# Designing a nanobody against a DUF6188 family protein

The target was a DUF6188 family protein from *Thermocrispum*.

Target sequence: MDLGVAGQFIAEATGEFALVVRTDGGVEVRVESDFTVSGNRGTVTYSPDTITDSTVFNWLVGKRIIAAVVDDAGALTMTLADGTKISVPPDEEFEAWTLAGPGARKIVSMPGGELTVFSGDK

Starting nanobody, numbered sequentially along the chain: QVQLQESGGGLVQPGGSLRLSCAASGSIFGISTMGWYRQAPGKQRELVAAITESGRAHYADSVKGRFTISRDNAKNTVYLQMNSLKPEDTAVYYCTADPELVSTRYWGQGTQVTVSS

A model of the two together, with the target as the first chain:
């Protein structure tokens, strides 16, 4: 599934028990499970429970998203123009990530990786 | 109009317990991560605990095992049960709401917790 955010810029990136990315297209992606950030400086794995500094992801602000896709297992991969890759595997116990967007659009990665999709057609 | 109202603070001896409550008004509770921050005099405000819309709780290392955050969605209320209190837990405790798609975090007025020997 393509999340439809390619070409948007990251306007906000905060980290308080989560990674929360907000785009200039009015989309929020909230990551509440383990994830990795990889790029030319290597790969770092983050656990949300250890993220207590709201500024830890400020370096993402201003970067352009070139892809955000969800595979058949429910894993999210977000790729940025500078080669940064944010990878969120599904979580067996919890909602790993959510997307909220214009028109009350919402997508939830359910426990086990199945997606629940909400449209804003109400 | 979002309003957050804390209650339950007070003076307690070391080893004691307190339960903080935060009632939220408005329609944002169900789309918010609710949280507690604290600020001791002369210190930076620090994150203590948070609970997601789905009920997943997170804690700072300094309070893990002693504090429990919970939410009652029917009452639009979040709680912080604080056990085994220490003098270093003395602070003003603030309730927060962090709703989806809003860059502004909402803050309560704060409630004083004093742990003194």
């Amino acid at each position: 599934m393509d999340l439809g955010v390619a070409g948007q810029f990251i306007a906000e990136a905060t980290g308080e028990f989560a990674l929360v990315v907000r785009t200039d297209g009015g989309v929020e992606v909230r990551v509440e499970s383990d994830f990795t950030v990889s790029g030319n400086r290597g790969t770092v794995t983050y656990s949300p429970d250890t993220i207590t500094d709201s500024t830890v992801f400020n370096w993402l602000v201003g970067k352009r998203i070139i892809a955000a896709v969800v595979d058949d297992a429910g894993a999210l991969t977000m790729t940025l123009a500078d080669g940064t890759k944010i990878s969120v595997p599904p979580d067996e116990e919890f909602e790993a990530w959510t997307l909220a967007g214009p028109g009350a659009r919402k997508i939830v990665s359910m426990p086990g990786g199945e997606l629940t999709v909400f449209s804003g057609d109400k | 109009q979002v309003q957050l109202q804390e209650s339950g603070g007070g003076l307690v001896q070391p080893g004691g317990s307190l339960r903080l409550s935060c009632a939220a008004s408005g329609s944002i509770f169900g789309i918010s991560t609710m949280g507690w921050y604290r600020q001791a005099p002369g210190k930076q405000r620090e994150l203590v605990a948070a609970i997601t819309e789905s009920g997943r709780a997170h804690y700072a290392d300094s309070v893990k095992g002693r504090f429990t955050i919970s939410r009652d969605n029917a009452k639009n209320t979040v709680y912080l049960q604080m056990n085994s209190l220490k003098p270093e837990d003395t602070a003003v405790y603030y309730c927060t709401a962090d709703p989806e798609l809003v860059s502004t975090r909402y803050w309560g007025q704060g409630t004083q917790v004093t742990v003194s020997s």

All structures and changes in binding reported here were predicted, and none was measured.

## R105K

The R105K mutant was predicted to gain affinity for the target. Lysine kept the salt bridge that arginine had made from this CDR3 position to target E16, and binder D98 came close to the same glutamate. These contacts did not explain the gain, though the slimmer cation may have fitted better. The mutant became the parent, the best design so far and the basis for further swaps.

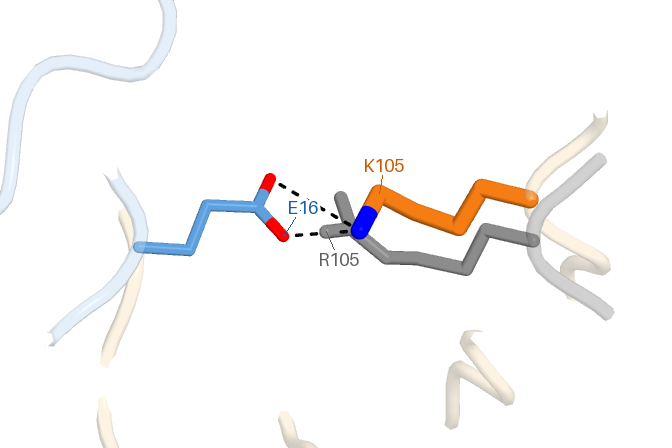
R105K beside target E16, with the old side chain gray, the new one orange and target residues blue. In every panel, a dashed line is a polar contact in that particular model; a bond that most other predictions lack is treated as absent in the text.

## A50M

What A50M did to predicted binding was leave it about as it was. The CDR2 alanine had rested against target F17, and methionine reached E16 as well. The longer side chain seemed to be accommodated without benefit, and the parent was retained.

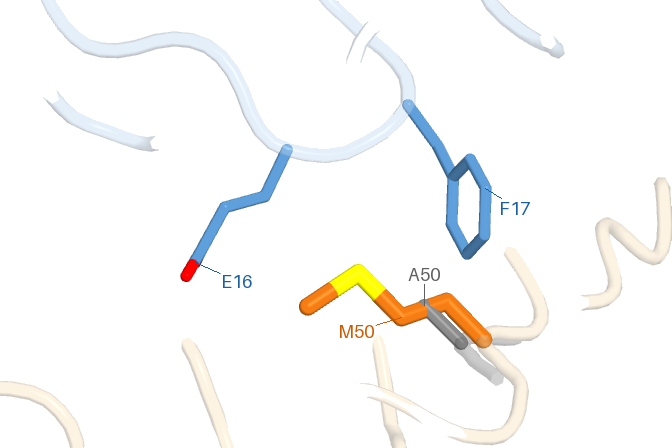
A50M with target E16 and F17.

## S54T/E100L/S103T/K105R

Predicted affinity after S54T/E100L/S103T/K105R was sharply reduced. The mutant could not be placed reliably on the target and was dropped. In the parent, S54 had grazed target E95, S103 had hydrogen-bonded to E12, and E100 and K105 had formed salt bridges with target K106 and E16. Leucine could not replace the charge of E100, a plausible cause, but no single swap could be blamed.

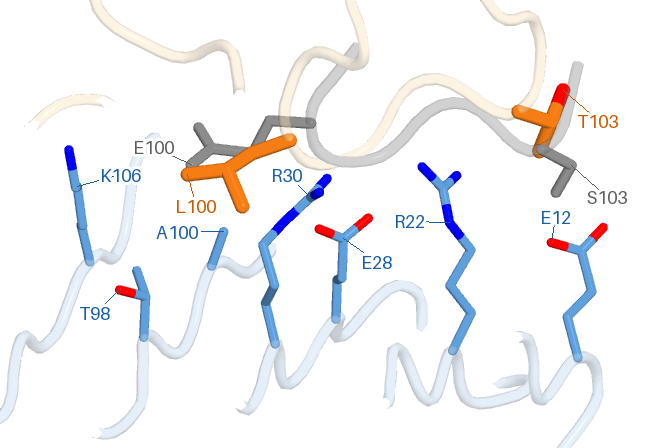
E100L and S103T with target E12, R22, E28, R30, T98, A100 and K106.

## E53R

In the E53R mutant, modelled recognition of the target was better than in the parent. Locally this was surprising, since the CDR2 swap gave up a salt bridge with target K106 and put a positive charge near both K106 and R30. Binder R56, however, gained a salt bridge with target D91, so an adjustment of the loop may have outweighed the repulsion. The swap was carried forward.

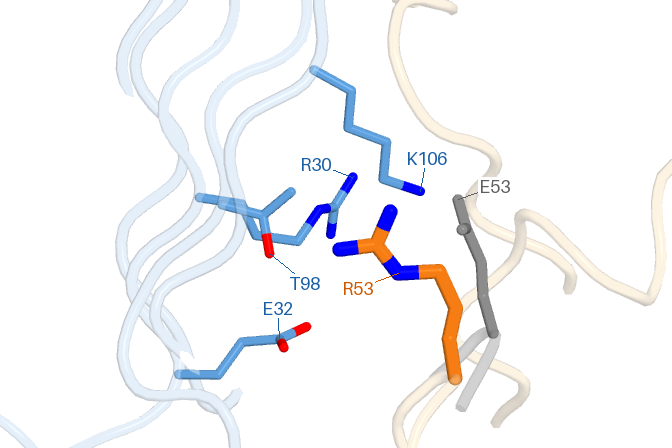
E53R with target R30, E32, T98 and K106.

## A50Y

For A50Y, the computed call was that binding went down. Tyrosine kept the contact with target F17, lay against E16 and hydrogen-bonded to it. The added contacts did not account for the loss. Since flexible methionine had been tolerated, the rigid ring was perhaps too bulky for the site. Alanine was retained.

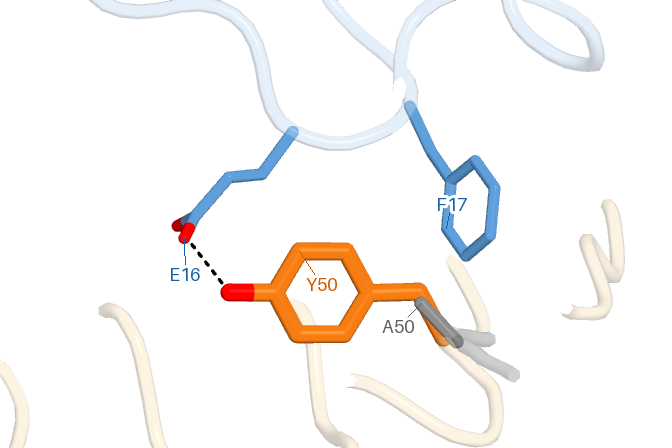
A50Y with target E16 and F17.

## H58Y

According to the model, H58Y likely had little effect on binding. The CDR2 histidine had touched target F17 and hydrogen-bonded to D49. Tyrosine lay against F17, P48 and D49 and bonded instead to the backbone of target E32, while binder R56 switched from that backbone to S33. Binder K64 also gained a salt bridge with D49. The exchanges apparently balanced, and the parent stood.

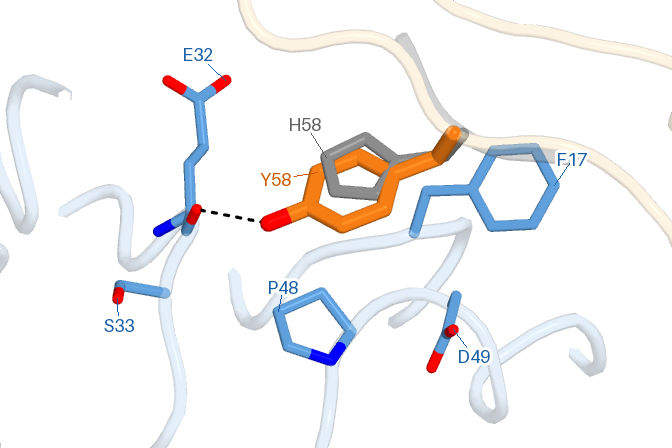
H58Y with target F17, E32, S33, P48 and D49.

## D98P

The D98P mutant was predicted to lose much of its affinity. The CDR3 aspartate had formed a salt bridge with target R30 while lying near E16, and with proline no dependable binding mode emerged. Besides removing the charge, proline restricts the backbone and lacks an amide hydrogen, so it may have distorted the loop. The swap was discarded.

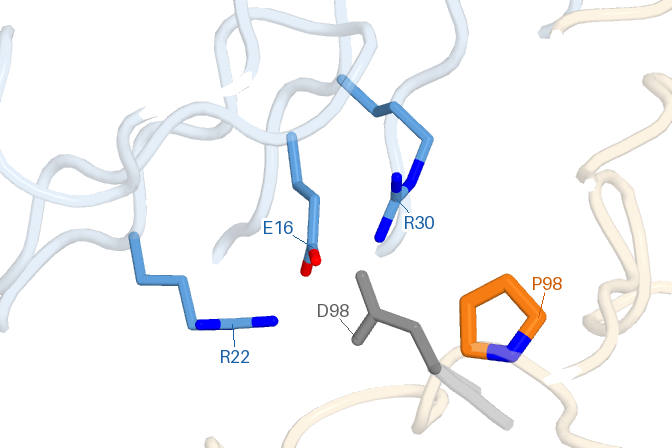
D98P with target E16, R22 and R30.

## R53E/Y59N/D98E/P99T

The predicted effect of R53E/Y59N/D98E/P99T was to weaken binding. E53 recovered its salt bridge with target K106, but E98 stayed near target E16 without pairing with R30. Positions 59 and 99 made only glancing contacts before and after. The result agreed with the earlier preference for arginine over glutamate at 53, although the other swaps may have contributed. None was kept.

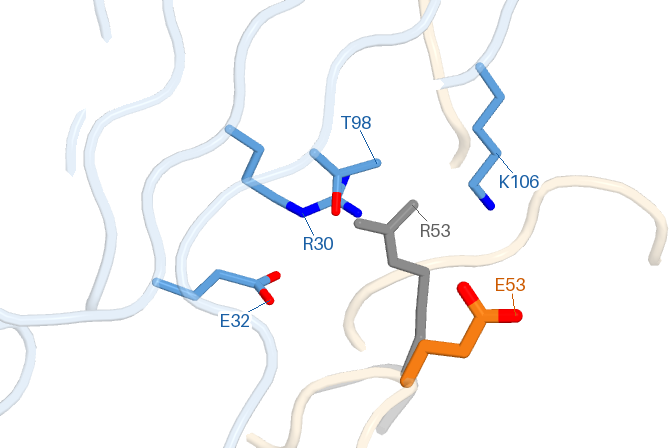
R53E with target R30, E32, T98 and K106.

## T33N

Computed affinity after T33N was essentially unchanged. Both threonine and asparagine hydrogen-bonded from CDR1 to target E32, suggesting that either small polar side chain could serve. Threonine stayed.

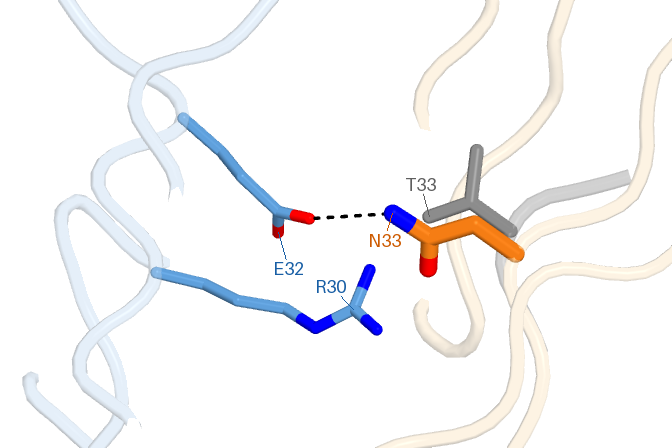
T33N with target R30 and E32.

## A57R/D98W/L101R/S103R

In the A57R/D98W/L101R/S103R mutant, predicted recognition was about equal to the parent's. W98 traded the salt bridge with target R30 for packing against T14, V20 and R30. R101 kept its backbone hydrogen bond to target E28 and added bonds to the backbone of target G101 and R105. R103 turned a hydrogen bond with target E12 into a salt bridge, while position 57 still only brushed D49.

The new contacts brought no net gain, and the parent remained. They did show that the charge at 98 was dispensable in this combination, consistent with a backbone effect in D98P.

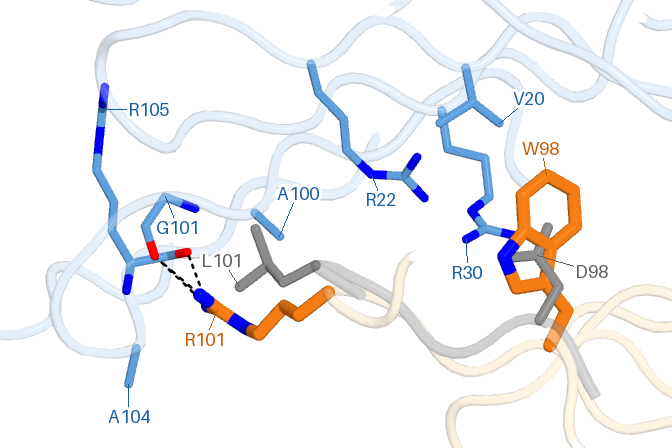
L101R and D98W with target V20, R22, R30, A100, G101, A104 and R105.

## S32R/A50I/R53H/Y59W

For S32R/A50I/R53H/Y59W, the prediction was that binding went up. In CDR1, S32 had made no lasting contact, whereas R32 formed salt bridges with target E32 and E95, despite lying against R30 and near K106. H53 hydrogen-bonded to E95 without the repulsion that arginine had faced. I50 kept the contact with target F17, and W59 made no persistent contact.

Nearby, binder S54 engaged target F94 and the E95 backbone, and R56 paired with D34. Better charge matching around E95 was a plausible explanation, though the swaps were not separated. All four passed into the new parent.

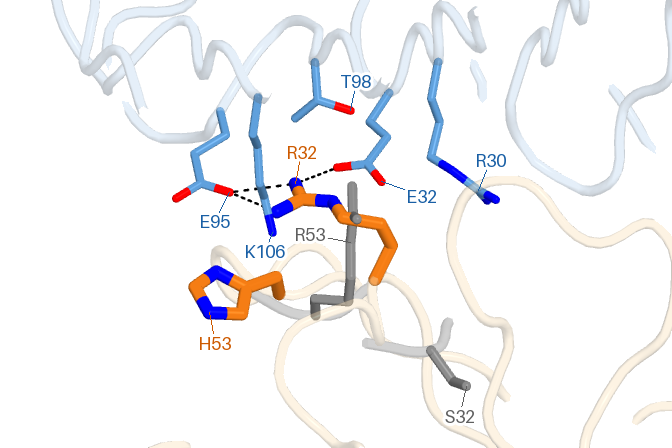
S32R and R53H with target R30, E32, E95, T98 and K106.

## H58N

The model indicated that H58N likely diminished binding. Asparagine still touched target F17, P48 and D49, but its hydrogen bond went to the D49 backbone rather than the side chain. Binder H53 lost its bond to target E95, and R56 again moved from the E32 backbone to S33. As tyrosine had been tolerated, an aromatic ring probably filled this site better. Histidine was retained.

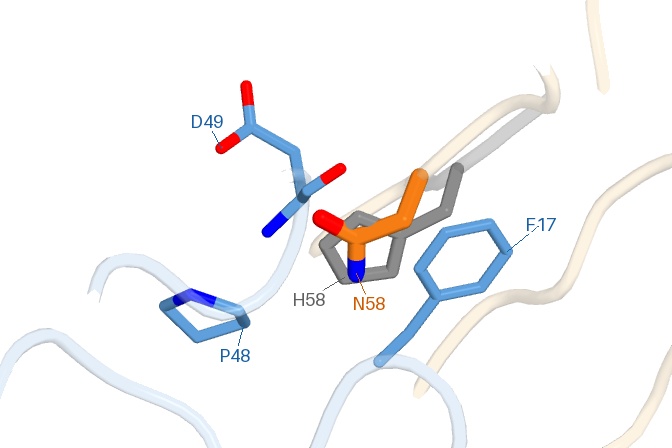
H58N with target F17, P48 and D49.

## V102S

The V102S mutant was predicted to keep roughly the parent's affinity. This CDR3 position hydrogen-bonded to target R22 through its backbone, which serine could do equally well. Binder D98 and S103 lost their links to target R30 and E12, and R32 gained contact with target T98, with no evident net effect. The parent was unchanged.

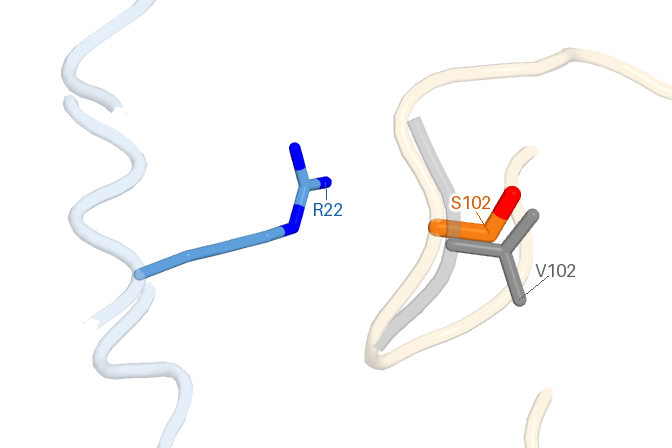
V102S with target R22.

## H53R

What H53R did to modelled binding was weaken it. Arginine turned the hydrogen bond with target E95 into a salt bridge, but sat near K106. Meanwhile binder R32 lost its salt bridges with target E32 and E95 and paired with E28 instead. The two arginines seemed to compete for one acidic patch, which would explain why a residue that had once helped at 53 now fell short. Histidine stayed.

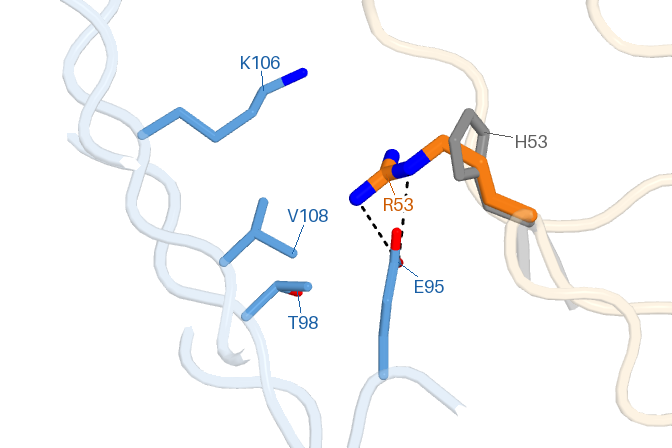
H53R with target E95, T98, K106 and V108.

## E100Y

Expected affinity after E100Y was greatly reduced. The CDR3 glutamate had lain against target A100 and formed a salt bridge with K106. In an altered pose, tyrosine touched target V108 and hydrogen-bonded to E95, holding K106 only through a backbone bond. Binder T52 and S54 gained bonds to E95, but R32 lost its salt bridge there. Losing the charge, adding bulk or both probably disrupted the interface, and the swap was rejected.

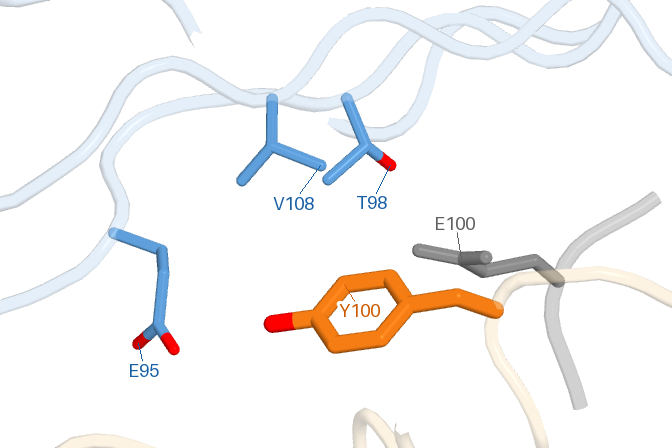
E100Y with target E95, T98 and V108, the old binder laid onto the new pose.

## F29E/I50T/H53Y/R56Y

In the F29E/I50T/H53Y/R56Y mutant, predicted recognition was far poorer than in the parent, and no trustworthy complex was obtained. F29 had only skimmed target K106, I50 had contacted F17, and H53 had bonded to E95. R56 had formed salt bridges with target D34, D49 and D91, bonded to the E32 backbone and lain against P48 and F94. Loss of its charge was a likely contributor, but was never tested alone. The parent was retained.

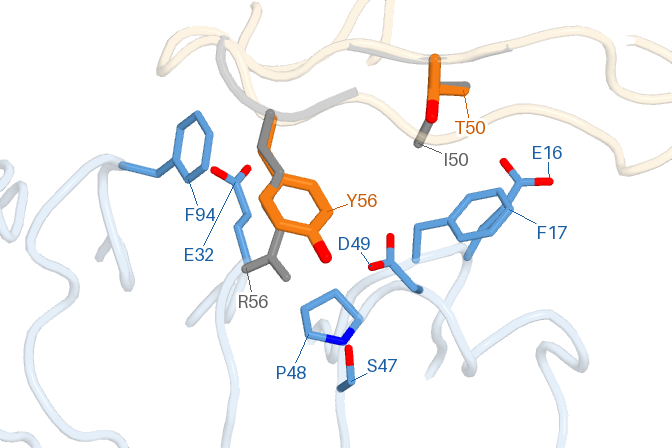
R56Y and I50T with target E16, F17, E32, S47, P48, D49 and F94, the mutant laid onto the earlier design's pose.

## The resulting design

The best design carried S32R/A50I/E53H/Y59W/R105K relative to the start. It was predicted to bind far better than the starting nanobody, with a confidently modelled interface.

Final sequence: QVQLQESGGGLVQPGGSLRLSCAASGSIFGIRTMGWYRQAPGKQRELVAIITHSGRAHWADSVKGRFTISRDNAKNTVYLQMNSLKPEDTAVYYCTADPELVSTKYWGQGTQVTVSS

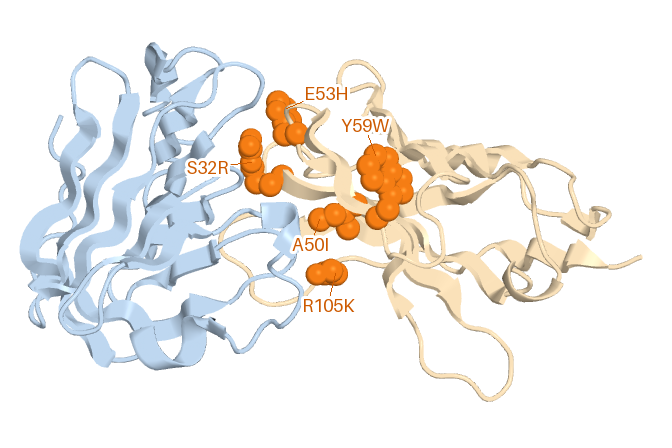
The whole final complex, with the target pale blue, the binder pale orange and side chains that differ from the start as orange spheres.

## What the target wants from a binder

The predictions favored well-placed complementary charges: glutamate at binder position 100 against target K106, and lysine rather than arginine at 105 against E16. The best design also set R32 against target E32 and E95, and R56 against D34, D49 and D91, although neither arginine was tested alone. Beside R32, histidine suited position 53 better than a second arginine.

Around target F17, the predictions favored an aromatic residue at binder position 58 and a nonaromatic, nonpolar one at 50. Position 33 accepted either threonine or asparagine, while 101 and 102 hydrogen-bonded through their backbones and tolerated other side chains.

The swaps to avoid were proline at 98, tyrosine at 50 or 100, asparagine at 58 and glutamate at 53. Additional contacts alone were a poor guide to predicted affinity, especially when they displaced a neighbor's salt bridges.